Editing a minibinder against a periplasmic divalent cation tolerance protein

Our starting design is a 91-residue helical minibinder, and its target is a periplasmic divalent cation tolerance protein from Gammaproteobacteria, possibly just one domain of it. All structures and binding outcomes here are computer predictions, not measurements.

Target: MKPLMVLCSAPTSELAQEIASGLIKERLAACVQILPQMQSFYHWQGKVESASEYLLLIKTNTSQYSTVESYIQITHEYQVPEIIAIDISHGLPQYLTWLNGEVSV

Starting design: GPAAREAAGGPRTPRERVLAKSPAQIADILVELARRAAESGTQADFNSAVKIMAFVFRFYEPSEIIRATLERIRSPEVRRVFEAVVREVLQ

Predicted starting complex, target first:
């Protein structure tokens, strides 16, 4: 099973914390970090807009990805939340062993 | 982010926000999980559907969710997989 980092943004700290706590409780992620508030910029209805958001760094693996995705879809307040995954190409072996052990099926 | 859309039911208390999705929105998620499991045939995709349905049943009435999901399934293979997931969760 390959380690993954899943990125998700939430509009509020409360929602970010709820998602993070749930992912850990359900053993869907080994670790979830919530970064300090950030600014997102994008086009919306023909104009450049910005929003304050919180980024979640979710450490999991390929076997759990579909479950992580669906869990976030259910608990997130947006209809189409930002959810993308990045392969973890390298890591300290003891850390990666711990990661996979925490999210075992 | 720019993928943000109208929030289902709008913001409320934290607990109500977790439950903001309608049965129809939940059904769409469950159809996709059943479809992935039917397409791949893997235990991992089946287990994902089981875990999510079990989680959903803690917050939504199972009969309502099951009915809403069955209404959306057009493929006999996807229906068979979905029904197998239901049996696994309810036993």
């Amino acid at each position: 099973m390959k380690p993954l980092m899943v990125l998700c943004s939430a509009p509020t700290s409360e929602l970010a914390q709820e998602i993070a706590s749930g992912l850990i409780k359900e053993r869907l992620a080994a670790c979830v970090q919530i970064l300090p508030q950030m600014q997102s910029f994008y086009h919306w209805q023909g104009k450049v807009e910005s929003a304050s958001e919180y980024l979640l760094l979710i450490k999991t693996n390929t076997s759990q990805y579909s479950t992580v995705e669906s869990y976030i879809q259910i608990t997130h307040e947006y209809q189409v939340p930002e959810i993308i995954a990045i392969d973890i190409s390298h890591g300290l072996p003891q850390y990666l062993t711990w990661l996979n052990g925490e999210v075992s099926v | 982010g720019p993928a943000a859309r109208e929030a289902a039911g709008g913001p409320r208390t934290p607990r109500e926000r977790v439950l903001a999705k309608s049965p129809a929105q939940i059904a769409d998620i469950l159809v996709e999980l059943a479809r992935r499991a039917a397409e791949s045939g893997t235990q991992a995709d089946f287990n994902s559907a089981v875990k999510i349905m079990a989680f959903v049943f803690r917050f939504y009435e199972p009969s309502e969710i099951i009915r809403a999901t069955l209404e959306r399934i057009r493929s006999p293979e996807v229906r068979r997989v979905f029904e197998a997931v239901v049996r696994e969760v309810l036993q």

The binder sets three helices against the target helix running from S63 to T75. Its first helix brings R17 and K21 to the far end of that stretch, its second supplies I26, I29 and L33, and its third adds S48, I52 and F55. At the edges, binder R36 and R58 form salt bridges with target E69 and E26, while the binder's N-terminal loop lies near target Y42 and Y78. Each round edits the current lead, initially this design, and is compared with it. Edits always refer to the binder.

Round 1 makes Q25R in the second helix, and the design is predicted to bind better. The glutamine hydrogen-bonds to target Q79, whereas the arginine bonds to that residue's backbone, and binder A44 settles against target S63. A longer side chain may reach the loop's main chain more comfortably. Q25R joins the current lead.

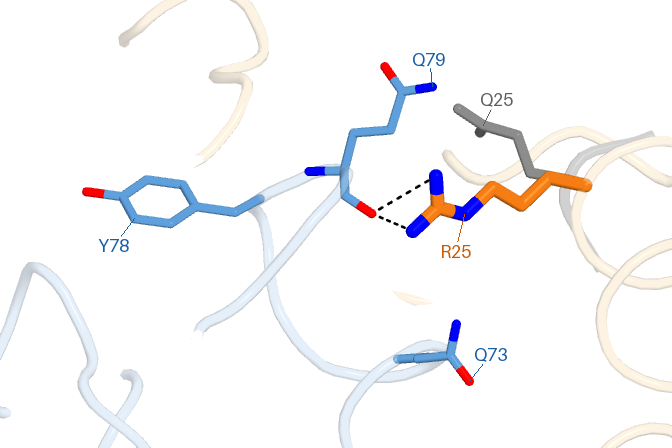
Q25R near target Q73, Y78 and Q79, with the old side chain gray, the new one orange and target residues blue. Each close-up shows one of several predicted models, with close polar atoms joined by dashes; the text counts only contacts that most of the models share.

Round 2 pairs R25Q with F55H in the third helix, and predicted binding is far worse. Position 25 returns to its earlier bond. F55 packs against target Y71, I74 and T75; histidine keeps the first two and hydrogen-bonds to T75, while binder R36 loses its salt bridge. A polar ring may suit this greasy patch poorly, but undoing the previous gain probably costs something too. Both edits are dropped.

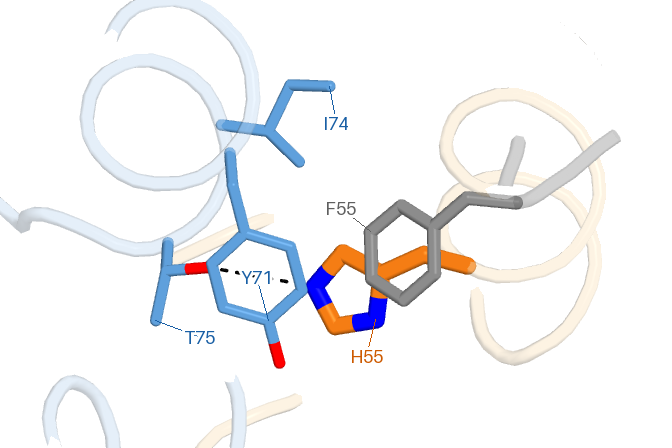
F55H beside target Y71, I74 and T75.

Round 3 tries F55Y alone, which is predicted to bind worse. Tyrosine still rests on target Y71 and I74 but no longer on T75, and binder K21 loses its bond to the target's I74 backbone. The added hydroxyl seems hard to accommodate, so F55 stays.

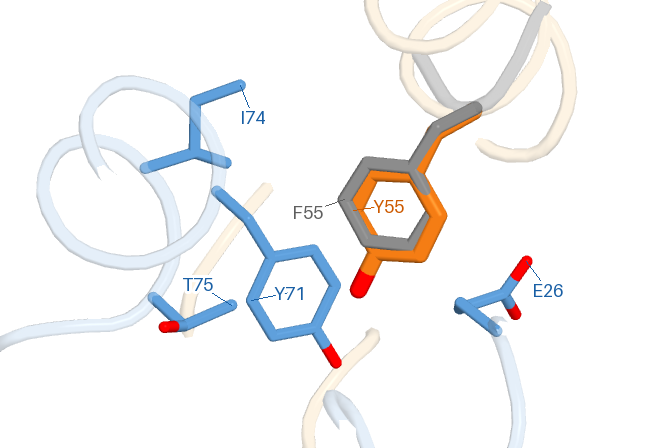
F55Y with target E26, Y71, I74 and T75.

Round 4 combines R25Q and A34V, both in the second helix, and the prediction is far worse. Glutamine again bonds to target Q79, and binder A44 leaves target S63. Neither residue at position 34 makes steady contact with the target. Valine is a poorer helix former than alanine, which could add to the cost of losing the arginine. The lead is unchanged.

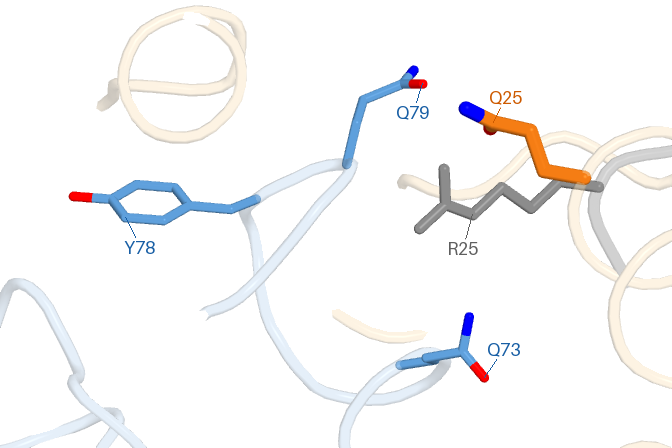
R25Q near target Q73, Y78 and Q79.

In round 5, R17W and I52A give a design predicted to bind far worse. In the lead, R17 touches target L15 and E77 and forms a salt bridge with E18, while I52 nestles against target T67, S70 and Y71. The variant cannot be placed reliably, so there are no new contacts to read. It gives up both a charge pair and central hydrophobic bulk, and either could matter. Neither edit is kept.

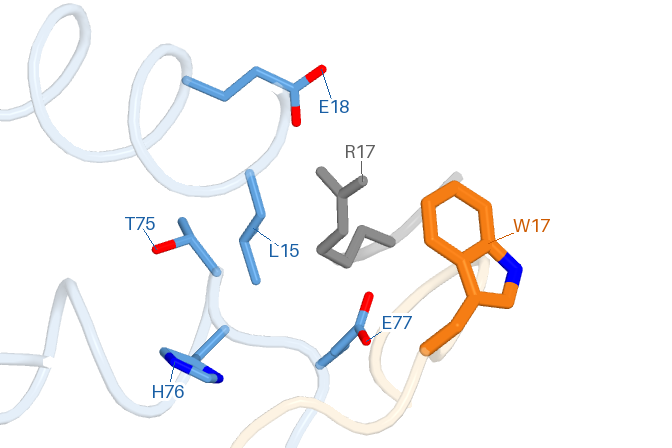
R17W, with the variant laid onto the earlier pose, near target L15, E18, T75, H76 and E77.

Round 6 brings E6P in the N-terminal loop and D45E in the third helix. This pair is predicted to bind better. E6 has no lasting contact, but proline packs against target E77, perhaps stiffening the loop while removing a negative charge near an acidic residue. D45 only grazes target S66, and the longer glutamate reaches it with a hydrogen bond. Either edit could be responsible, and both enter the current lead.

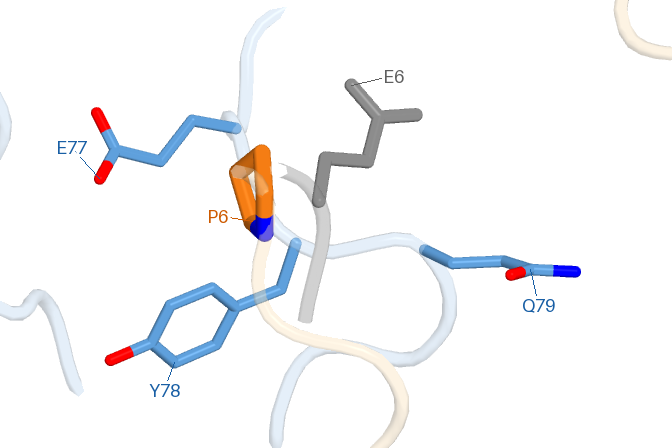
E6P next to target E77, Y78 and Q79.

Round 7 tests R17M in the first helix, with about the same predicted binding. Methionine gives up the salt bridge to target E18 but packs along L15, E18 and T75. Apparently a long, flexible side chain can serve here without a charge. The lead keeps its arginine.

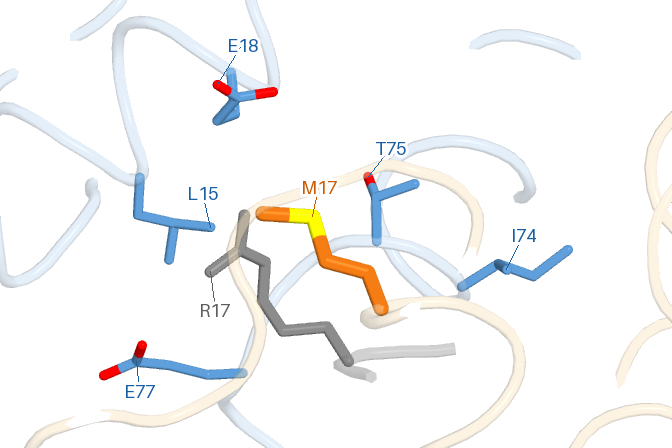
R17M among target L15, E18, I74, T75 and E77.

Round 8 makes K51N in the third helix, and predicted binding hardly moves. The lysine hydrogen-bonds to target Q64 and S104 and leans on T67, whereas asparagine merely brushes T67. Those bonds seem to add little, perhaps because water can replace them. The edit is set aside.

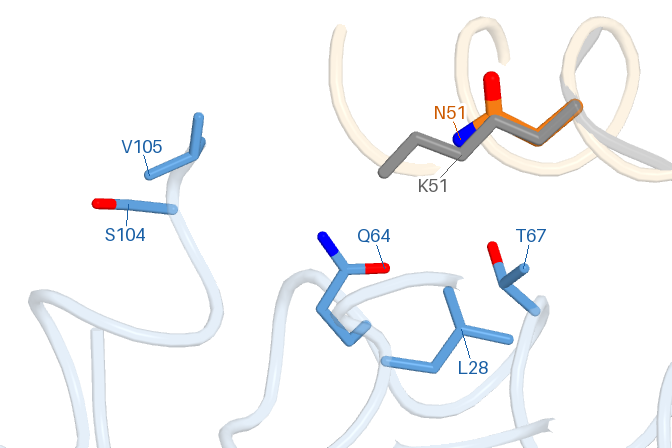
K51N with target L28, Q64, T67, S104 and V105.

Round 9 introduces R25Y and E88R, and the design is predicted to bind about as well as the lead. By this stage R25 only skims target Q79. Tyrosine packs on it and bonds to the backbones of target Q73 and Q79, though binder K21 loses its hold on target I74. Position 88, in the fifth helix, has no steady target contact either way. The gains and losses may cancel, and neither edit is adopted.

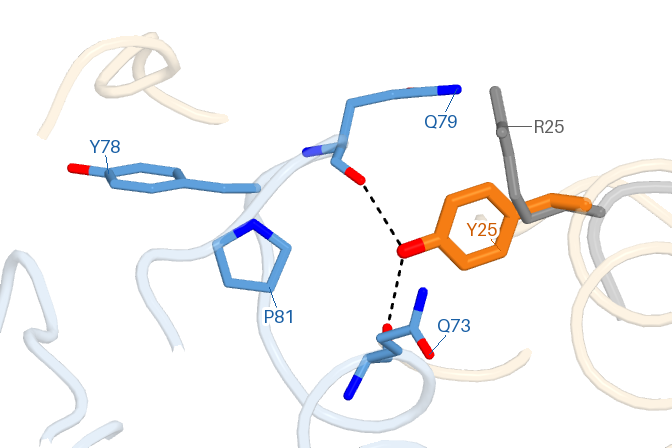
R25Y near target Q73, Y78, Q79 and P81.

With L33E in round 10, predicted binding becomes far worse. This second-helix leucine covers target S66 and S70. Glutamate stays on S70 and even hydrogen-bonds to it, but leaves S66, as does binder S48. Serines are polar, yet covering them closely seems to count for more than bonding to them, and a charge near target E69 may hurt as well. L33 remains.

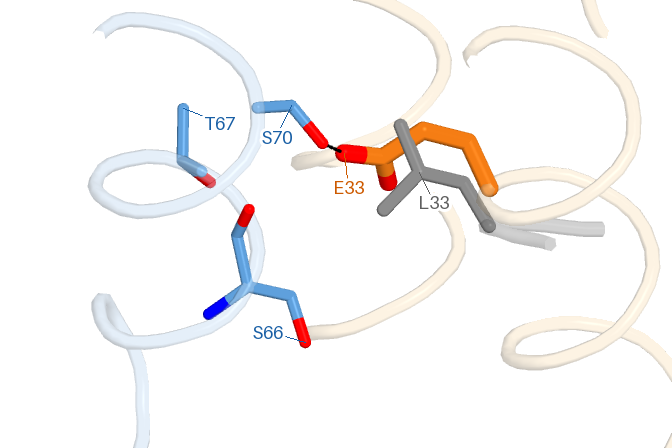
L33E facing target S66, T67 and S70.

Round 11 makes R12Y and F55L, for a design predicted to bind worse. Loop position 12 is only in glancing contact with the target before and after. The visible loss is at 55, where leucine retains target Y71 but not I74 or T75. Leucine may be hydrophobic enough but too small to span the patch, although the paired edit leaves that uncertain. Both are discarded.

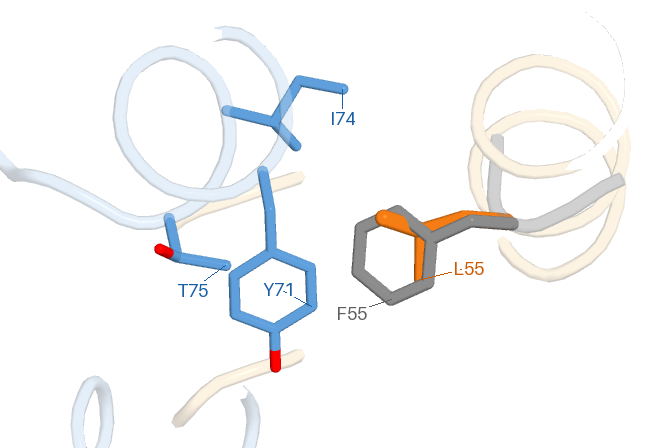
F55L beside target Y71, I74 and T75.

A3L and K21L come together in round 12, and binding is predicted to be worse. Leucine at loop position 3 finds target V80, where alanine only grazed W44. Leucine at 21 still packs on target I74 but cannot make lysine's hydrogen bonds to the backbones of I74 and H76. Carbonyls exposed at the end of a helix are natural partners for lysine, so this is the likelier loss. The lead stays as it is.

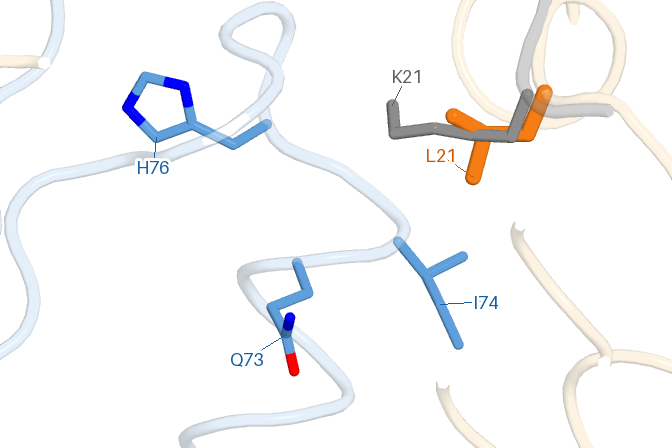
K21L near target Q73, I74 and H76.

Round 13 tries A3F with S48H, and the pair is predicted to bind far worse. No dependable bound arrangement emerges. In the lead, A3 has just a light touch on target W44, while S48 fits against target S66 and T67 and hydrogen-bonds to the latter. A histidine ring could crowd that close approach, though the phenylalanine cannot be ruled out. Neither is carried forward.

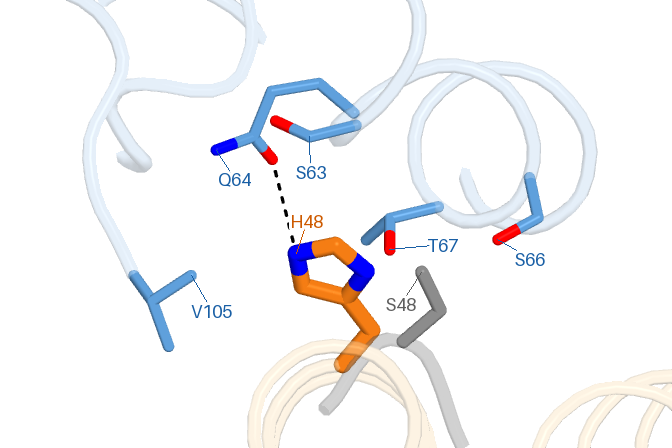
S48H with target S63, Q64, S66, T67 and V105.

Round 14 makes A4V and S48T, and here too the prediction is far worse. Again the variant has no trustworthy placement. A4 sits only loosely by target W44, which turns suspicion toward position 48. Threonine keeps the hydroxyl, but even its extra methyl group may be too much beside target S66 and T67. Both edits are left behind.

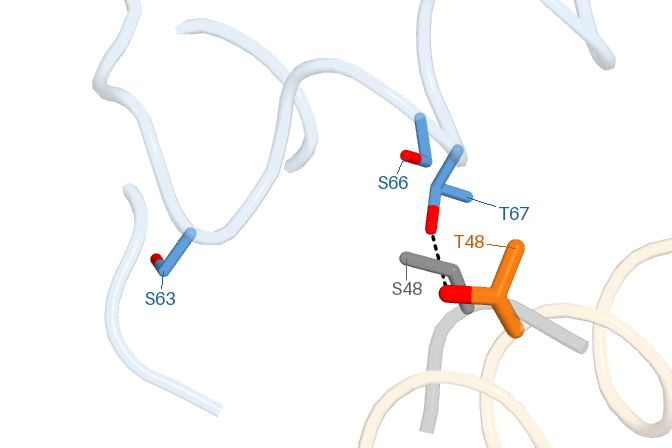
S48T beside target S63, S66 and T67.

Round 15 swaps in L33I, which is predicted to bind far worse. Isoleucine keeps target S70 but loses S66, and binder A44 and S48 slip off target S63 and S66. The two side chains are equal in size and similarly greasy, so shape is the likely explanation, with isoleucine branching closer to the backbone. The leucine is retained.

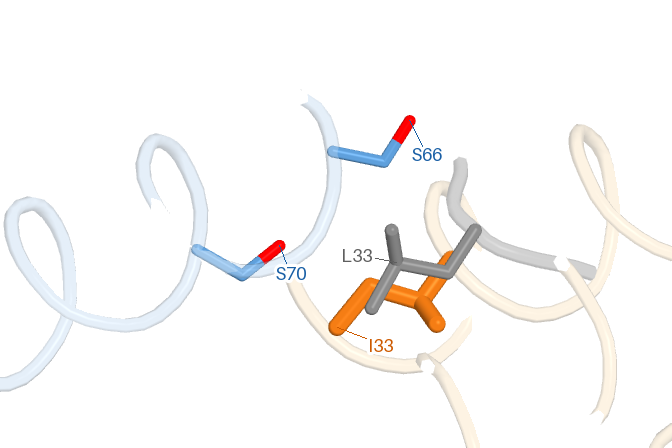
L33I facing target S66 and S70.

Round 16 makes P2A in the N-terminal loop, leaving predicted binding essentially unchanged. Proline rests on target Y42, and alanine makes no lasting contact, so this peripheral touch appears dispensable. The edit is not taken up.

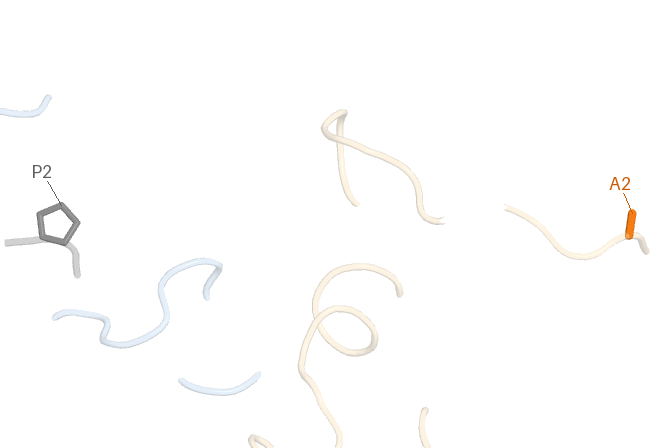
P2A, with the old binder laid onto the new pose and no target residue close enough to draw.

In round 17, P2Q and P14L yield a design predicted to bind better. Glutamine packs on target Y42, as proline did. In the first helix, position 14 moves from target E18 to T75, and binder K21 shifts a backbone bond from target I74 to Q73. Leucine may extend the hydrophobic cover around T75, but neither edit is tested alone. Both pass into the current lead.

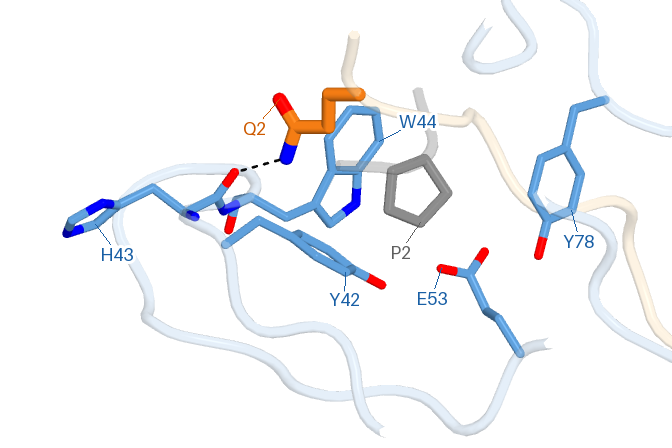
P2Q near target Y42, H43, W44, E53 and Y78.

Round 18 pairs I29S with I52A, and predicted binding is far worse. I29, in the second helix, packs on target S70 and Q73, while serine scarcely reaches Q73. Alanine at 52 leaves target S70 and Y71 and sits against S66 and T67, bonding to T67 through its own backbone. Binder I26, A44 and E45 also lose contacts. Shrinking two central side chains probably hollows out the interface and lets the binder shift, so both edits are rejected.

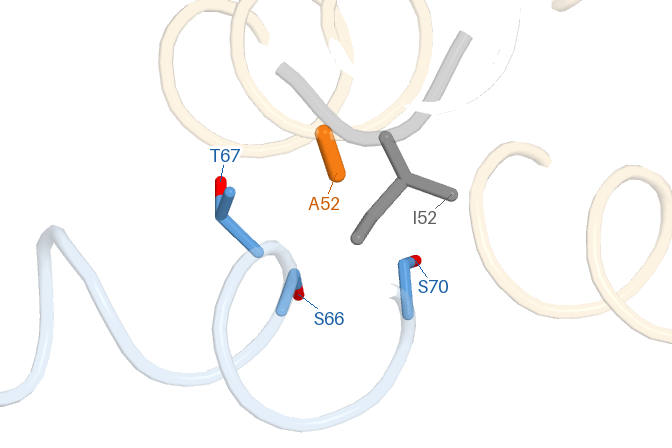
I52A, with the old binder laid onto the new pose, near target S66, T67 and S70.

The best design is the lead from round 17, carrying P2Q, E6P, P14L, Q25R and D45E. It is predicted to bind far better than the start, and its modelled interface is confident.

Final design: GQAARPAAGGPRTLRERVLAKSPARIADILVELARRAAESGTQAEFNSAVKIMAFVFRFYEPSEIIRATLERIRSPEVRRVFEAVVREVLQ

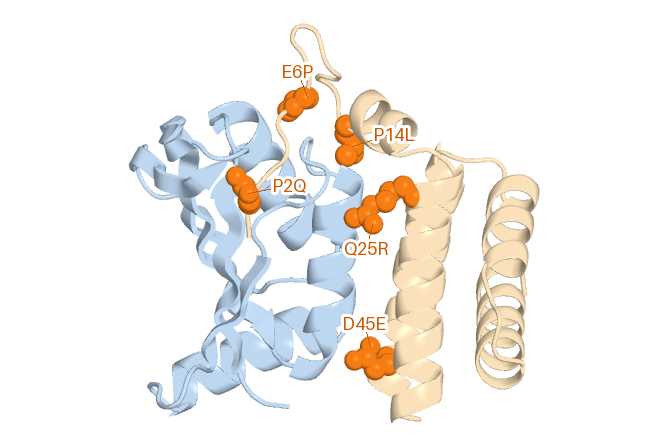
The final complex, with the target pale blue, the binder pale orange and side chains that differ from the start as orange spheres.

For this target, the predictions favor close, well-shaped cover of the helix from S63 to T75. The clearest preferences are leucine at binder position 33, over target S66 and S70, and phenylalanine at 55, across target Y71, I74 and T75. Paired edits also suggest keeping isoleucines at 29 and 52, a small serine at 48, and lysine at 21 for the backbone at the target helix's end.

The predicted gains come around that core: a long hydrogen-bond donor at 25 facing target Q79, proline at 6 together with glutamate at 45, and glutamine at 2 together with leucine at 14. Binder positions 2, 17 and 51 tolerate some change. The things to avoid are charge or early branching at 33, polar or smaller side chains at 55, and probably added bulk at 48 or lost bulk at 29 and 52.